Client: The target is a DUF2087 domain-containing protein from Spirochaetota.

Target sequence: MTFMENVENLKTIVNSDGIIIRWPKKKEEKRAVLEYLITKFEKGCKYSELEVNLIIKKWHSFGDHSLLRRELYDAFLMDRSPDCSEYWVHETE

Starting antibody Fv, numbered sequentially along each chain: VH: QVQLVQSGAEVKKPGASVKVSCKASGYTFDDFAIHWVRQAPGQGLEWMGTIYLTRGEANYAQKFQGRVSMTRDTSTSTVYMELSSLRYEDTAVYYCARSGGYDDSGNYLSSGGALAYWGQGTLVTVSS VL: QSVLTQPASVSGSPGQSITISCTGTSSDVLIFDFVSWYQQHPGKAPKLMIYEVSKRPSGVSSRFSGSKSGNTASLTISGLQAEDEADYYCFSDLINDEYVFGGGTKLTVL

Backbone model:
Amino acid sequence: MTFMENVENLKTIVNSDGIIIRWPKKKEEKRAVLEYLITKFEKGCKYSELEVNLIIKKWHSFGDHSLLRRELYDAFLMDRSPDCSEYWVHETE
Amino acid sequence: QVQLVQSGAEVKKPGASVKVSCKASGYTFDDFAIHWVRQAPGQGLEWMGTIYLTRGEANYAQKFQGRVSMTRDTSTSTVYMELSSLRYEDTAVYYCARSGGYDDSGNYLSSGGALAYWGQGTLVTVSS
Amino acid sequence: QSVLTQPASVSGSPGQSITISCTGTSSDVLIFDFVSWYQQHPGKAPKLMIYEVSKRPSGVSSRFSGSKSGNTASLTISGLQAEDEADYYCFSDLINDEYVFGGGTKLTVL
Repeated sequence: MTFMENVENLKTIVNSDGIIIRWPKKKEEKRAVLEYLITKFEKGCKYSELEVNLIIKKWHSFGDHSLLRRELYDAFLMDRSPDCSEYWVHETE
Repeated sequence: QVQLVQSGAEVKKPGASVKVSCKASGYTFDDFAIHWVRQAPGQGLEWMGTIYLTRGEANYAQKFQGRVSMTRDTSTSTVYMELSSLRYEDTAVYYCARSGGYDDSGNYLSSGGALAYWGQGTLVTVSS
Repeated sequence: QSVLTQPASVSGSPGQSITISCTGTSSDVLIFDFVSWYQQHPGKAPKLMIYEVSKRPSGVSSRFSGSKSGNTASLTISGLQAEDEADYYCFSDLINDEYVFGGGTKLTVL
């Protein structure tokens, strides 16, 4: 299923401006939101925590960037250094 | 219309605790974070912490760590801020403010600390 | 942790433009894209005037504008009016998901 198909399946969660407007309760919907959100990051780039927060704040409305940052890491969509000084899009083999 | 209505003024002795409430209406309660901000008489605004209503967790300013607790009751659309071990310098007006979302005209405020909606303030006086 | 520095006071005459600065330490520069500005009249709650550096919410006069350069954000008020006399605060994100207000600036309209 493509990112666009996932966005279309989540019409009540991502609005017409592409903004995530709530954090869903279902595991499958959480995964789809996170797969959409990670598309806002460039592969091969390193980000500080503040830069990650900036991108997340642009794309969701409910004021919880720290939740979404943690969920990206826990879902193996985003990696970080042990001291959290650098973040990057997870690269799969 | 978004409204944040706070509990009434409190007078407390040093060493006591105070719990200020902030009842939200006019929007979906779980969809937004709430900040707590205080202002001592004649002084500036001071951020105390944020409660994230999506998960009921809070992040506190380092200065208040260990003395402040922020909680929610989703059934009443109310957030609470409790400050313990009160000192004379904790005398202040305490505000709740909503972060993020859209305003009444459809402008996107993003989640970056745009505090468009404020409670009326709660005066807490700490005196012997 | 970082401090946002504002001048303690500024003044202007009716009809003039004034600018209020908000300067972070070098460690704060990356988060200035989310600076917001608040107006507070005596005895009142703060009012959001500017968000995300330069955006105006509905109901705020176009006389209020914001900008940034380097580690300094600025609020500019053109066509100064008596009711603009108030305290003004900048507000920004910090590391570790914290936030900070500037010390505040008292604007006097002469």

Consultant: Every structure here, and every gain, loss or tie, is computed rather than measured.

Client: What do VL D33→Y in CDR-L1 and VL I95→L in CDR-L3 do?

Consultant: This candidate scores above the start and becomes the template. VL Y33 rests against target L54, as the aspartate did. VL L95 trades target L50 for L54 and K57 on the same helix, and its backbone hydrogen-bonds to N53. Leucine may fit this helix better, but the pose also shifts, so neither replacement earns sole credit.

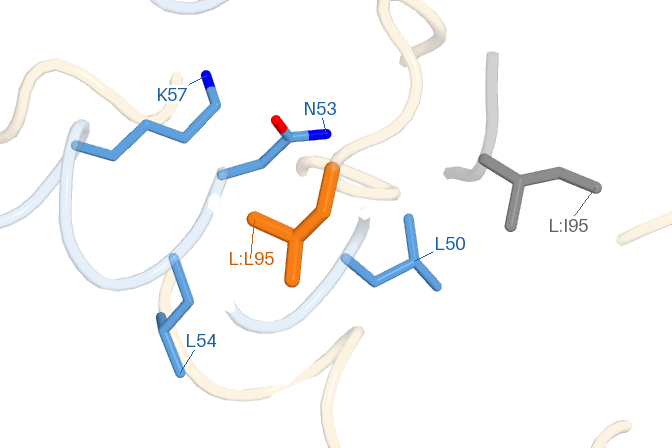
VL I95→L near target L50, N53, L54 and K57, with the old binder overlaid on the new pose, the old side chain gray, the new orange and target residues blue. Throughout, dashed lines are the polar contacts of just the one model drawn; the discussion ignores those that don't recur across predictions.

Client: How about VH Y52→A in CDR-H2 with VH S99→D in CDR-H3?

Consultant: Computed binding goes up sharply, and both join the template. The tyrosine lay against target loop residues G63 and D64; alanine keeps only D64. VH 99 has no steady contact either way. Removing the ring may let the loops settle closer, since VH Y102 gains a hydrogen bond to target D17 and VH S111 gains contacts with target K57 and S61.

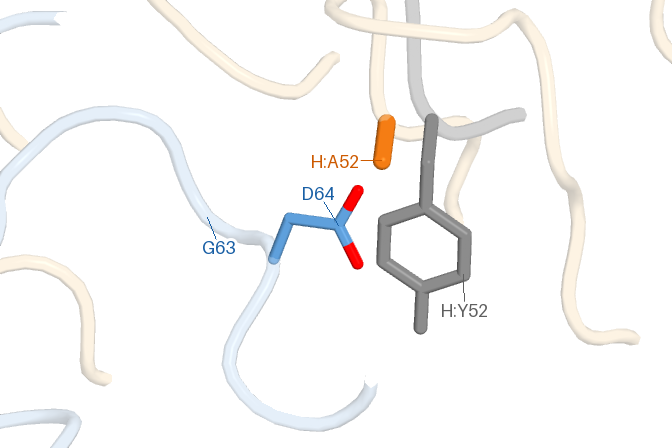
VH Y52→A beside target G63 and D64.

Client: And VH Y108→N in CDR-H3 with VL F34→E in CDR-L1?

Consultant: They are predicted to be harmful, so the template stands. VH Y108 packed against target I19 and S61 and hydrogen-bonded to the H60 backbone; asparagine only grazes the surface. Glutamate loses VL F34's contacts with target L54 and K57. Both sites probably prefer greasy side chains.

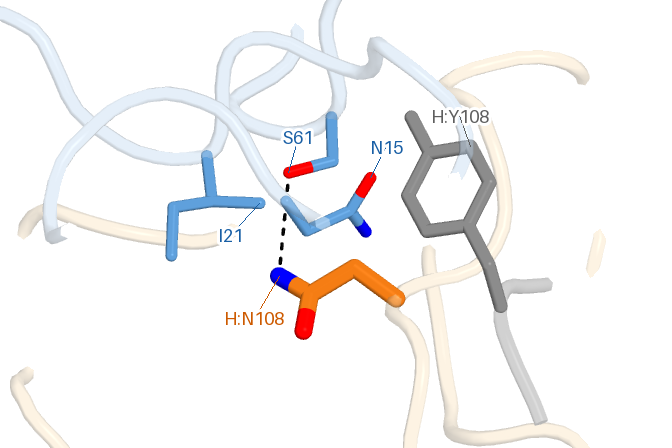
VH Y108→N near target N15, I21 and S61, with the old binder overlaid on the new pose.

Client: What about VH F32→H in CDR-H1 with VH Y108→L?

Consultant: The pair is predicted to bind more tightly and is carried forward. VH 32 just brushes target S61 and F62 with either ring. Leucine gives up the tyrosine's contacts and settles against target I21. That hydrophobic match may outweigh the lost hydrogen bonds, including VH Y102's to target D17, though the histidine could contribute.

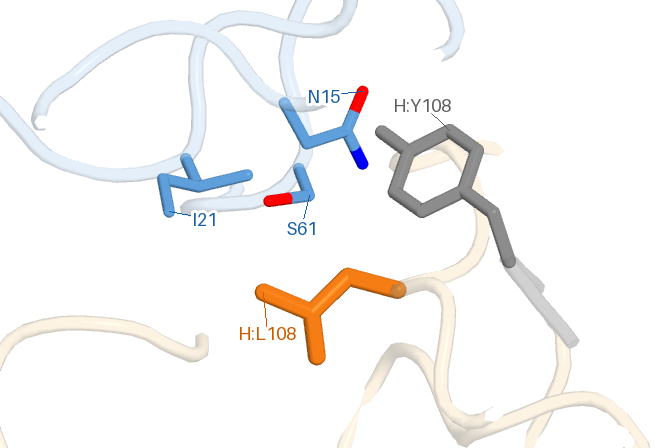
VH Y108→L near target N15, I21 and S61, with the old binder overlaid on the new pose.

Client: Next, VH D31→P in CDR-H1 and VL Y99→F in CDR-L3?

Consultant: This scores below the template and is dropped. Proline meets target R22, which the aspartate hardly reached. Phenylalanine lacks the hydroxyl that bonded to target K57, and VH S111 loses its bond to that lysine's backbone. Weaker anchoring of the lysine is a plausible cause.

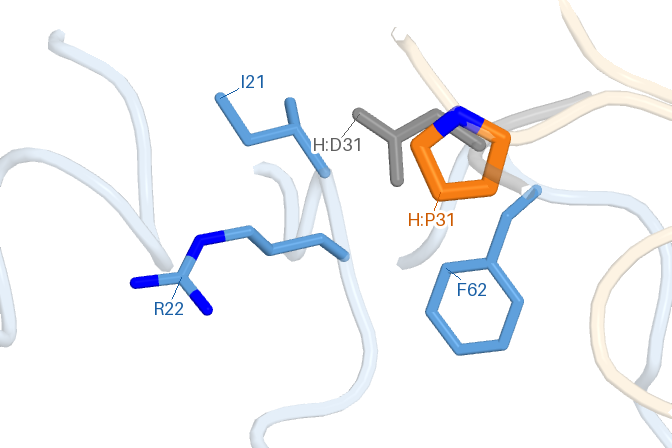
VH D31→P near target I21, R22 and F62.

Client: What happens with VH L109→W and VH S111→D, both in CDR-H3?

Consultant: They are predicted to be harmless but bring no gain, so the template stays. VH 109 remains peripheral. Serine hydrogen-bonded to target H60 and the K57 backbone; aspartate keeps backbone bonds to both and adds a salt bridge to K57. The cost of stripping water from the charge may cancel that benefit.

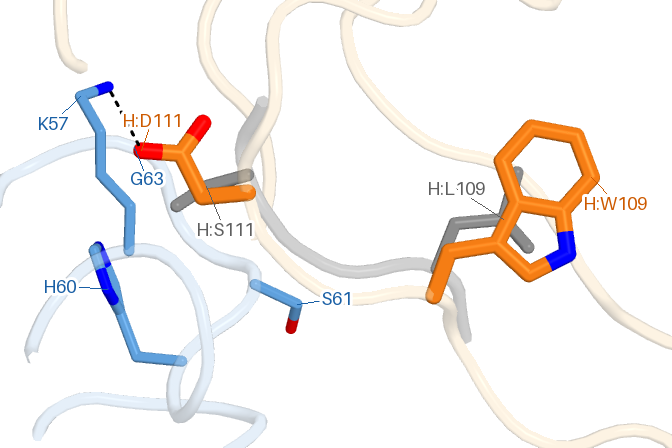
VH S111→D and VH L109→W near target K57, H60, S61 and G63.

Client: And VH H32→W with VH S111→K?

Consultant: Computed binding goes down steeply, and neither is kept. Tryptophan reaches target S61 more fully than histidine did. Lysine lies against target K58 and H60 without serine's hydrogen bonds. A long, positive side chain probably fits poorly beside the target's own lysines.

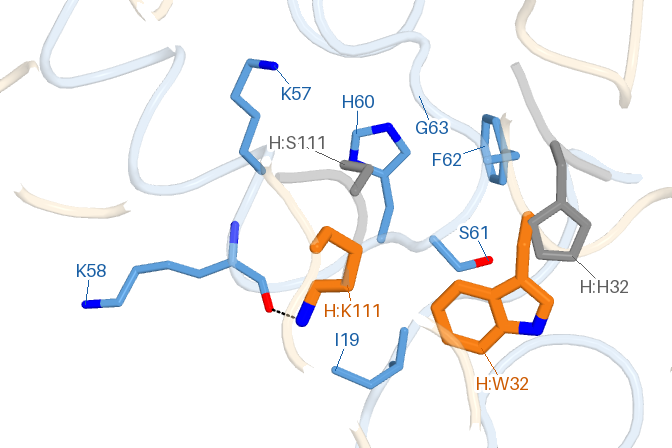
VH S111→K and VH H32→W near target K57, K58, H60, S61 and F62.

Client: How do VH N107→R and VH S111→V fare in CDR-H3?

Consultant: They are predicted to be tolerated, scoring level with the template, which is unchanged. Arginine loses asparagine's hydrogen bond to target D17, and valine only skims target K57, H60 and S61. The contacts don't explain the tie, but it suggests that compactness matters more at VH 111 than serine's hydrogen bonds.

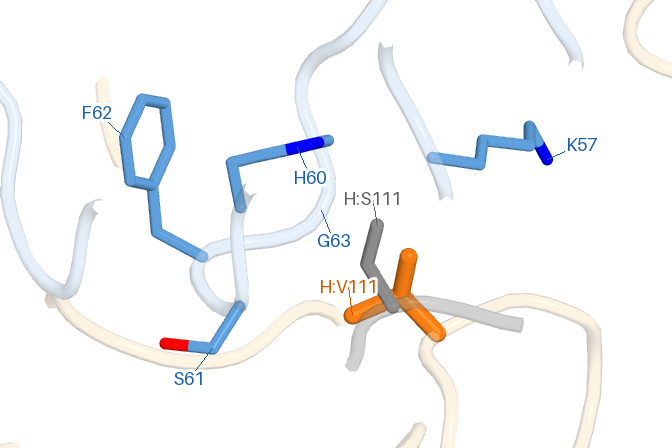
VH S111→V near target K57, H60 and S61.

Client: What of VH L108→Y with VL L95→V?

Consultant: This candidate is predicted to bind more weakly and is set aside. Tyrosine leaves target I21 for I19 and S61, hydrogen-bonding to the K58 and H60 backbones. Valine touches target L50 instead of N53, L54 and K57, and VL D93 stops packing against that lysine. The added bonds apparently cannot repay the lost packing.

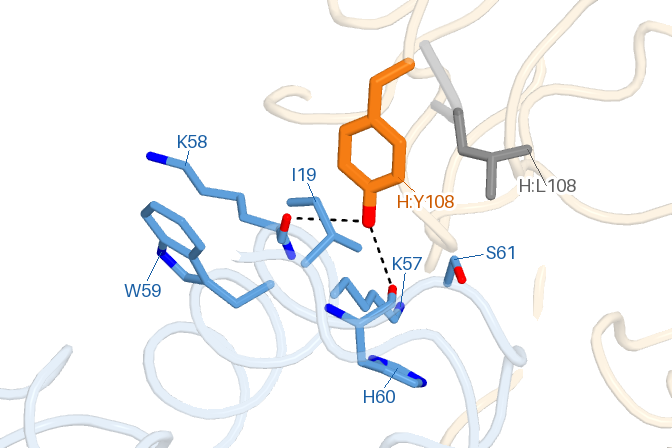
VH L108→Y near target I19, K58, H60 and S61, with the old binder overlaid on the new pose.

Client: And VH A52→N with VH S110→E in CDR-H3?

Consultant: They are predicted to be very damaging, so the template holds. Asparagine touches target D64 just as alanine did, while glutamate loses serine's contact with target K58 and forms no salt bridge. Either site may be short of room, but the contacts don't settle which.

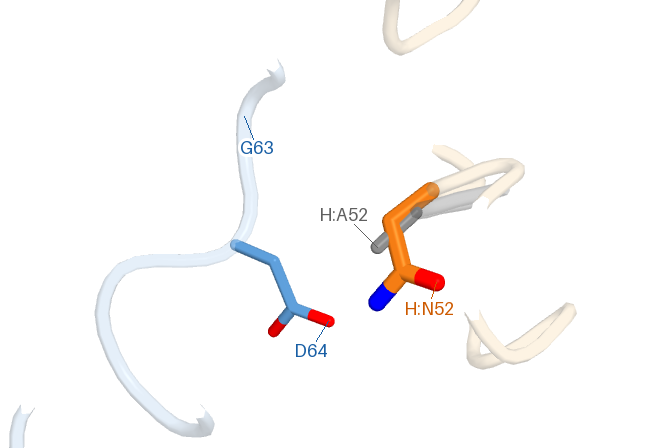
VH A52→N beside target G63 and D64.

Client: What about VH R55→W in CDR-H2 with VH S111→H?

Consultant: The pair scores far below the template and is discarded. Tryptophan keeps arginine's contact with target L67 and avoids the like charge of R70, but forfeits the salt bridge to D64. Histidine shifts from target H60 toward K58. The missing salt bridge and the bulk at VH 111 are both plausible causes.

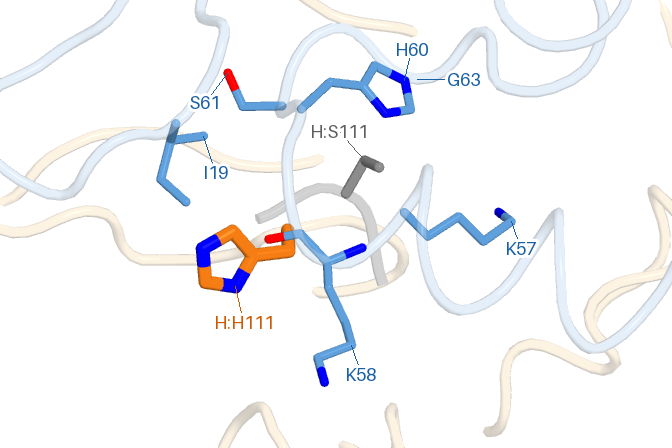
VH S111→H near target K57, K58, H60 and S61.

Client: How about VH A33→M in CDR-H1 and VL Y33→E?

Consultant: Computed binding goes down a long way, leaving the template in place. Methionine presses on target G63, which alanine scarcely met, and VH S111 loses its bond to the target K57 backbone. Glutamate still touches target L54 and turns tyrosine's packing on K58 into a salt bridge. An exposed charge pair may be a poor substitute for the ring, or methionine may crowd the loop.

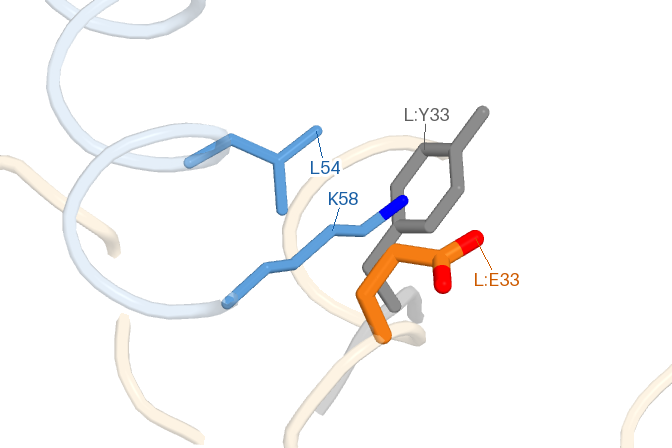
VL Y33→E beside target L54 and K58.

Client: And VH H32→V with VL D93→V in CDR-L3?

Consultant: These are predicted to be strongly harmful and are not adopted. VH 32 stays marginal. VL 93 loses its salt bridge and packing with target K57, and VL L95 loses its hold on the helix. VL D97 picks up a salt bridge to the lysine, apparently without compensating, so VL D93 may help organize this whole patch.

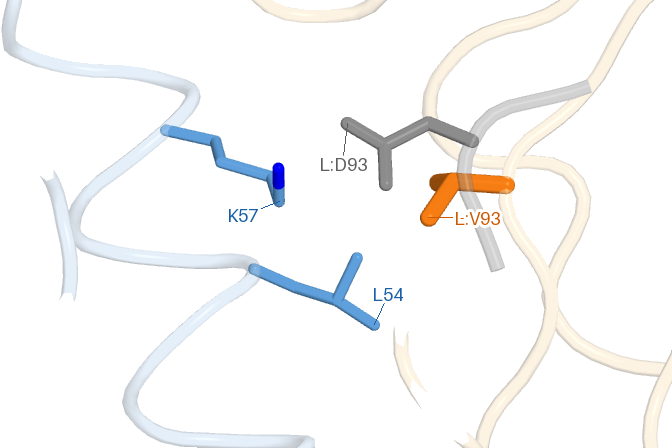
VL D93→V near target L54 and K57.

Client: What do VH D31→M and VH T54→R, the latter in CDR-H2, give?

Consultant: The candidate is predicted to bind much more weakly, and the template remains. Methionine adds packing on target I21 and a backbone bond to S61. Arginine reaches target W23, abandoning threonine's packing on F62 and hydrogen bond to D64. VL D93 and L95 also lose contacts, so the longer side chains may disturb how the whole antibody sits.

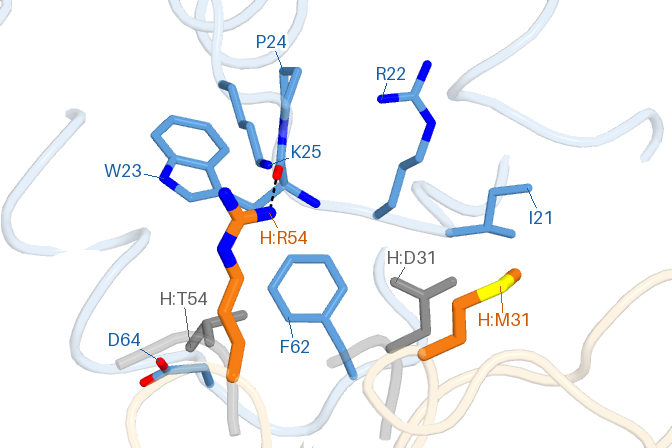
VH T54→R and VH D31→M near target I21, W23, F62 and D64.

Client: And VH L108→Y with VL L95→I?

Consultant: This scores far below the template and is not kept. Tyrosine again swaps target I21 for I19, K58, H60 and S61. Isoleucine holds no steady contact, and target K57 loses VL D93's packing and VL Y99's hydrogen bond. The earlier valine candidate differs only at VL 95 and falls less, so that side chain's shape seems to matter.

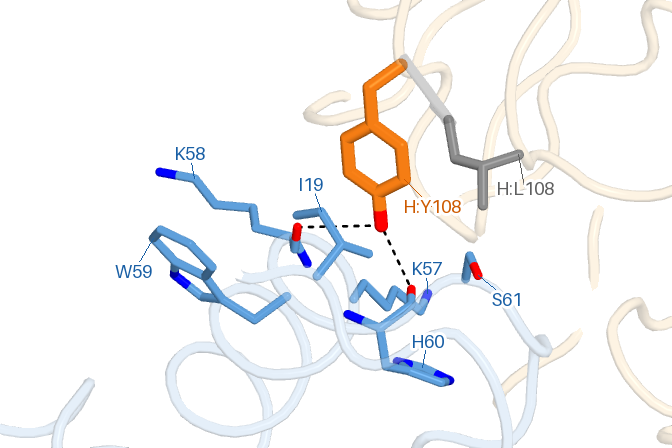
VH L108→Y near target I19, K58, H60 and S61, with the old binder overlaid on the new pose.

Client: Which design comes out best?

Consultant: The one carrying VH F32→H, Y52→A, S99→D and Y108→L with VL D33→Y and I95→L. It scores far above the start, with a confidently predicted interface.

Its sequence: VH: QVQLVQSGAEVKKPGASVKVSCKASGYTFDDHAIHWVRQAPGQGLEWMGTIALTRGEANYAQKFQGRVSMTRDTSTSTVYMELSSLRYEDTAVYYCARDGGYDDSGNLLSSGGALAYWGQGTLVTVSS VL: QSVLTQPASVSGSPGQSITISCTGTSSDVLIFYFVSWYQQHPGKAPKLMIYEVSKRPSGVSSRFSGSKSGNTASLTISGLQAEDEADYYCFSDLLNDEYVFGGGTKLTVL

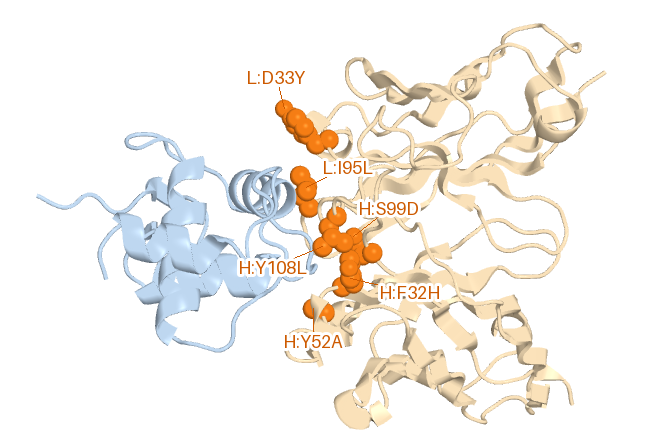
The final complex, with the target pale blue, the binder pale orange and side chains that differ from the start as orange spheres.

Client: What does this target want from a binder?

Consultant: Replacements came in pairs, so individual preferences are inferences. On the target helix bearing L54, K57 and K58, the predictions favor aromatics at VL 33 and 34 and leucine at VL 95, with VL D93 and Y99 securing the K57 charge. Along the target loop from H60 to D64, they favor alanine at VH 52, a compact residue at VH 111, and VH T54 and R55 as partners for D64. Leucine at VH 108 suits target I21.

They disfavor bulk at VH 33, 52, 54 and 111, glutamate in place of the VL aromatics, valine or isoleucine at VL 95, and extra polar bonds bought at the expense of hydrophobic packing.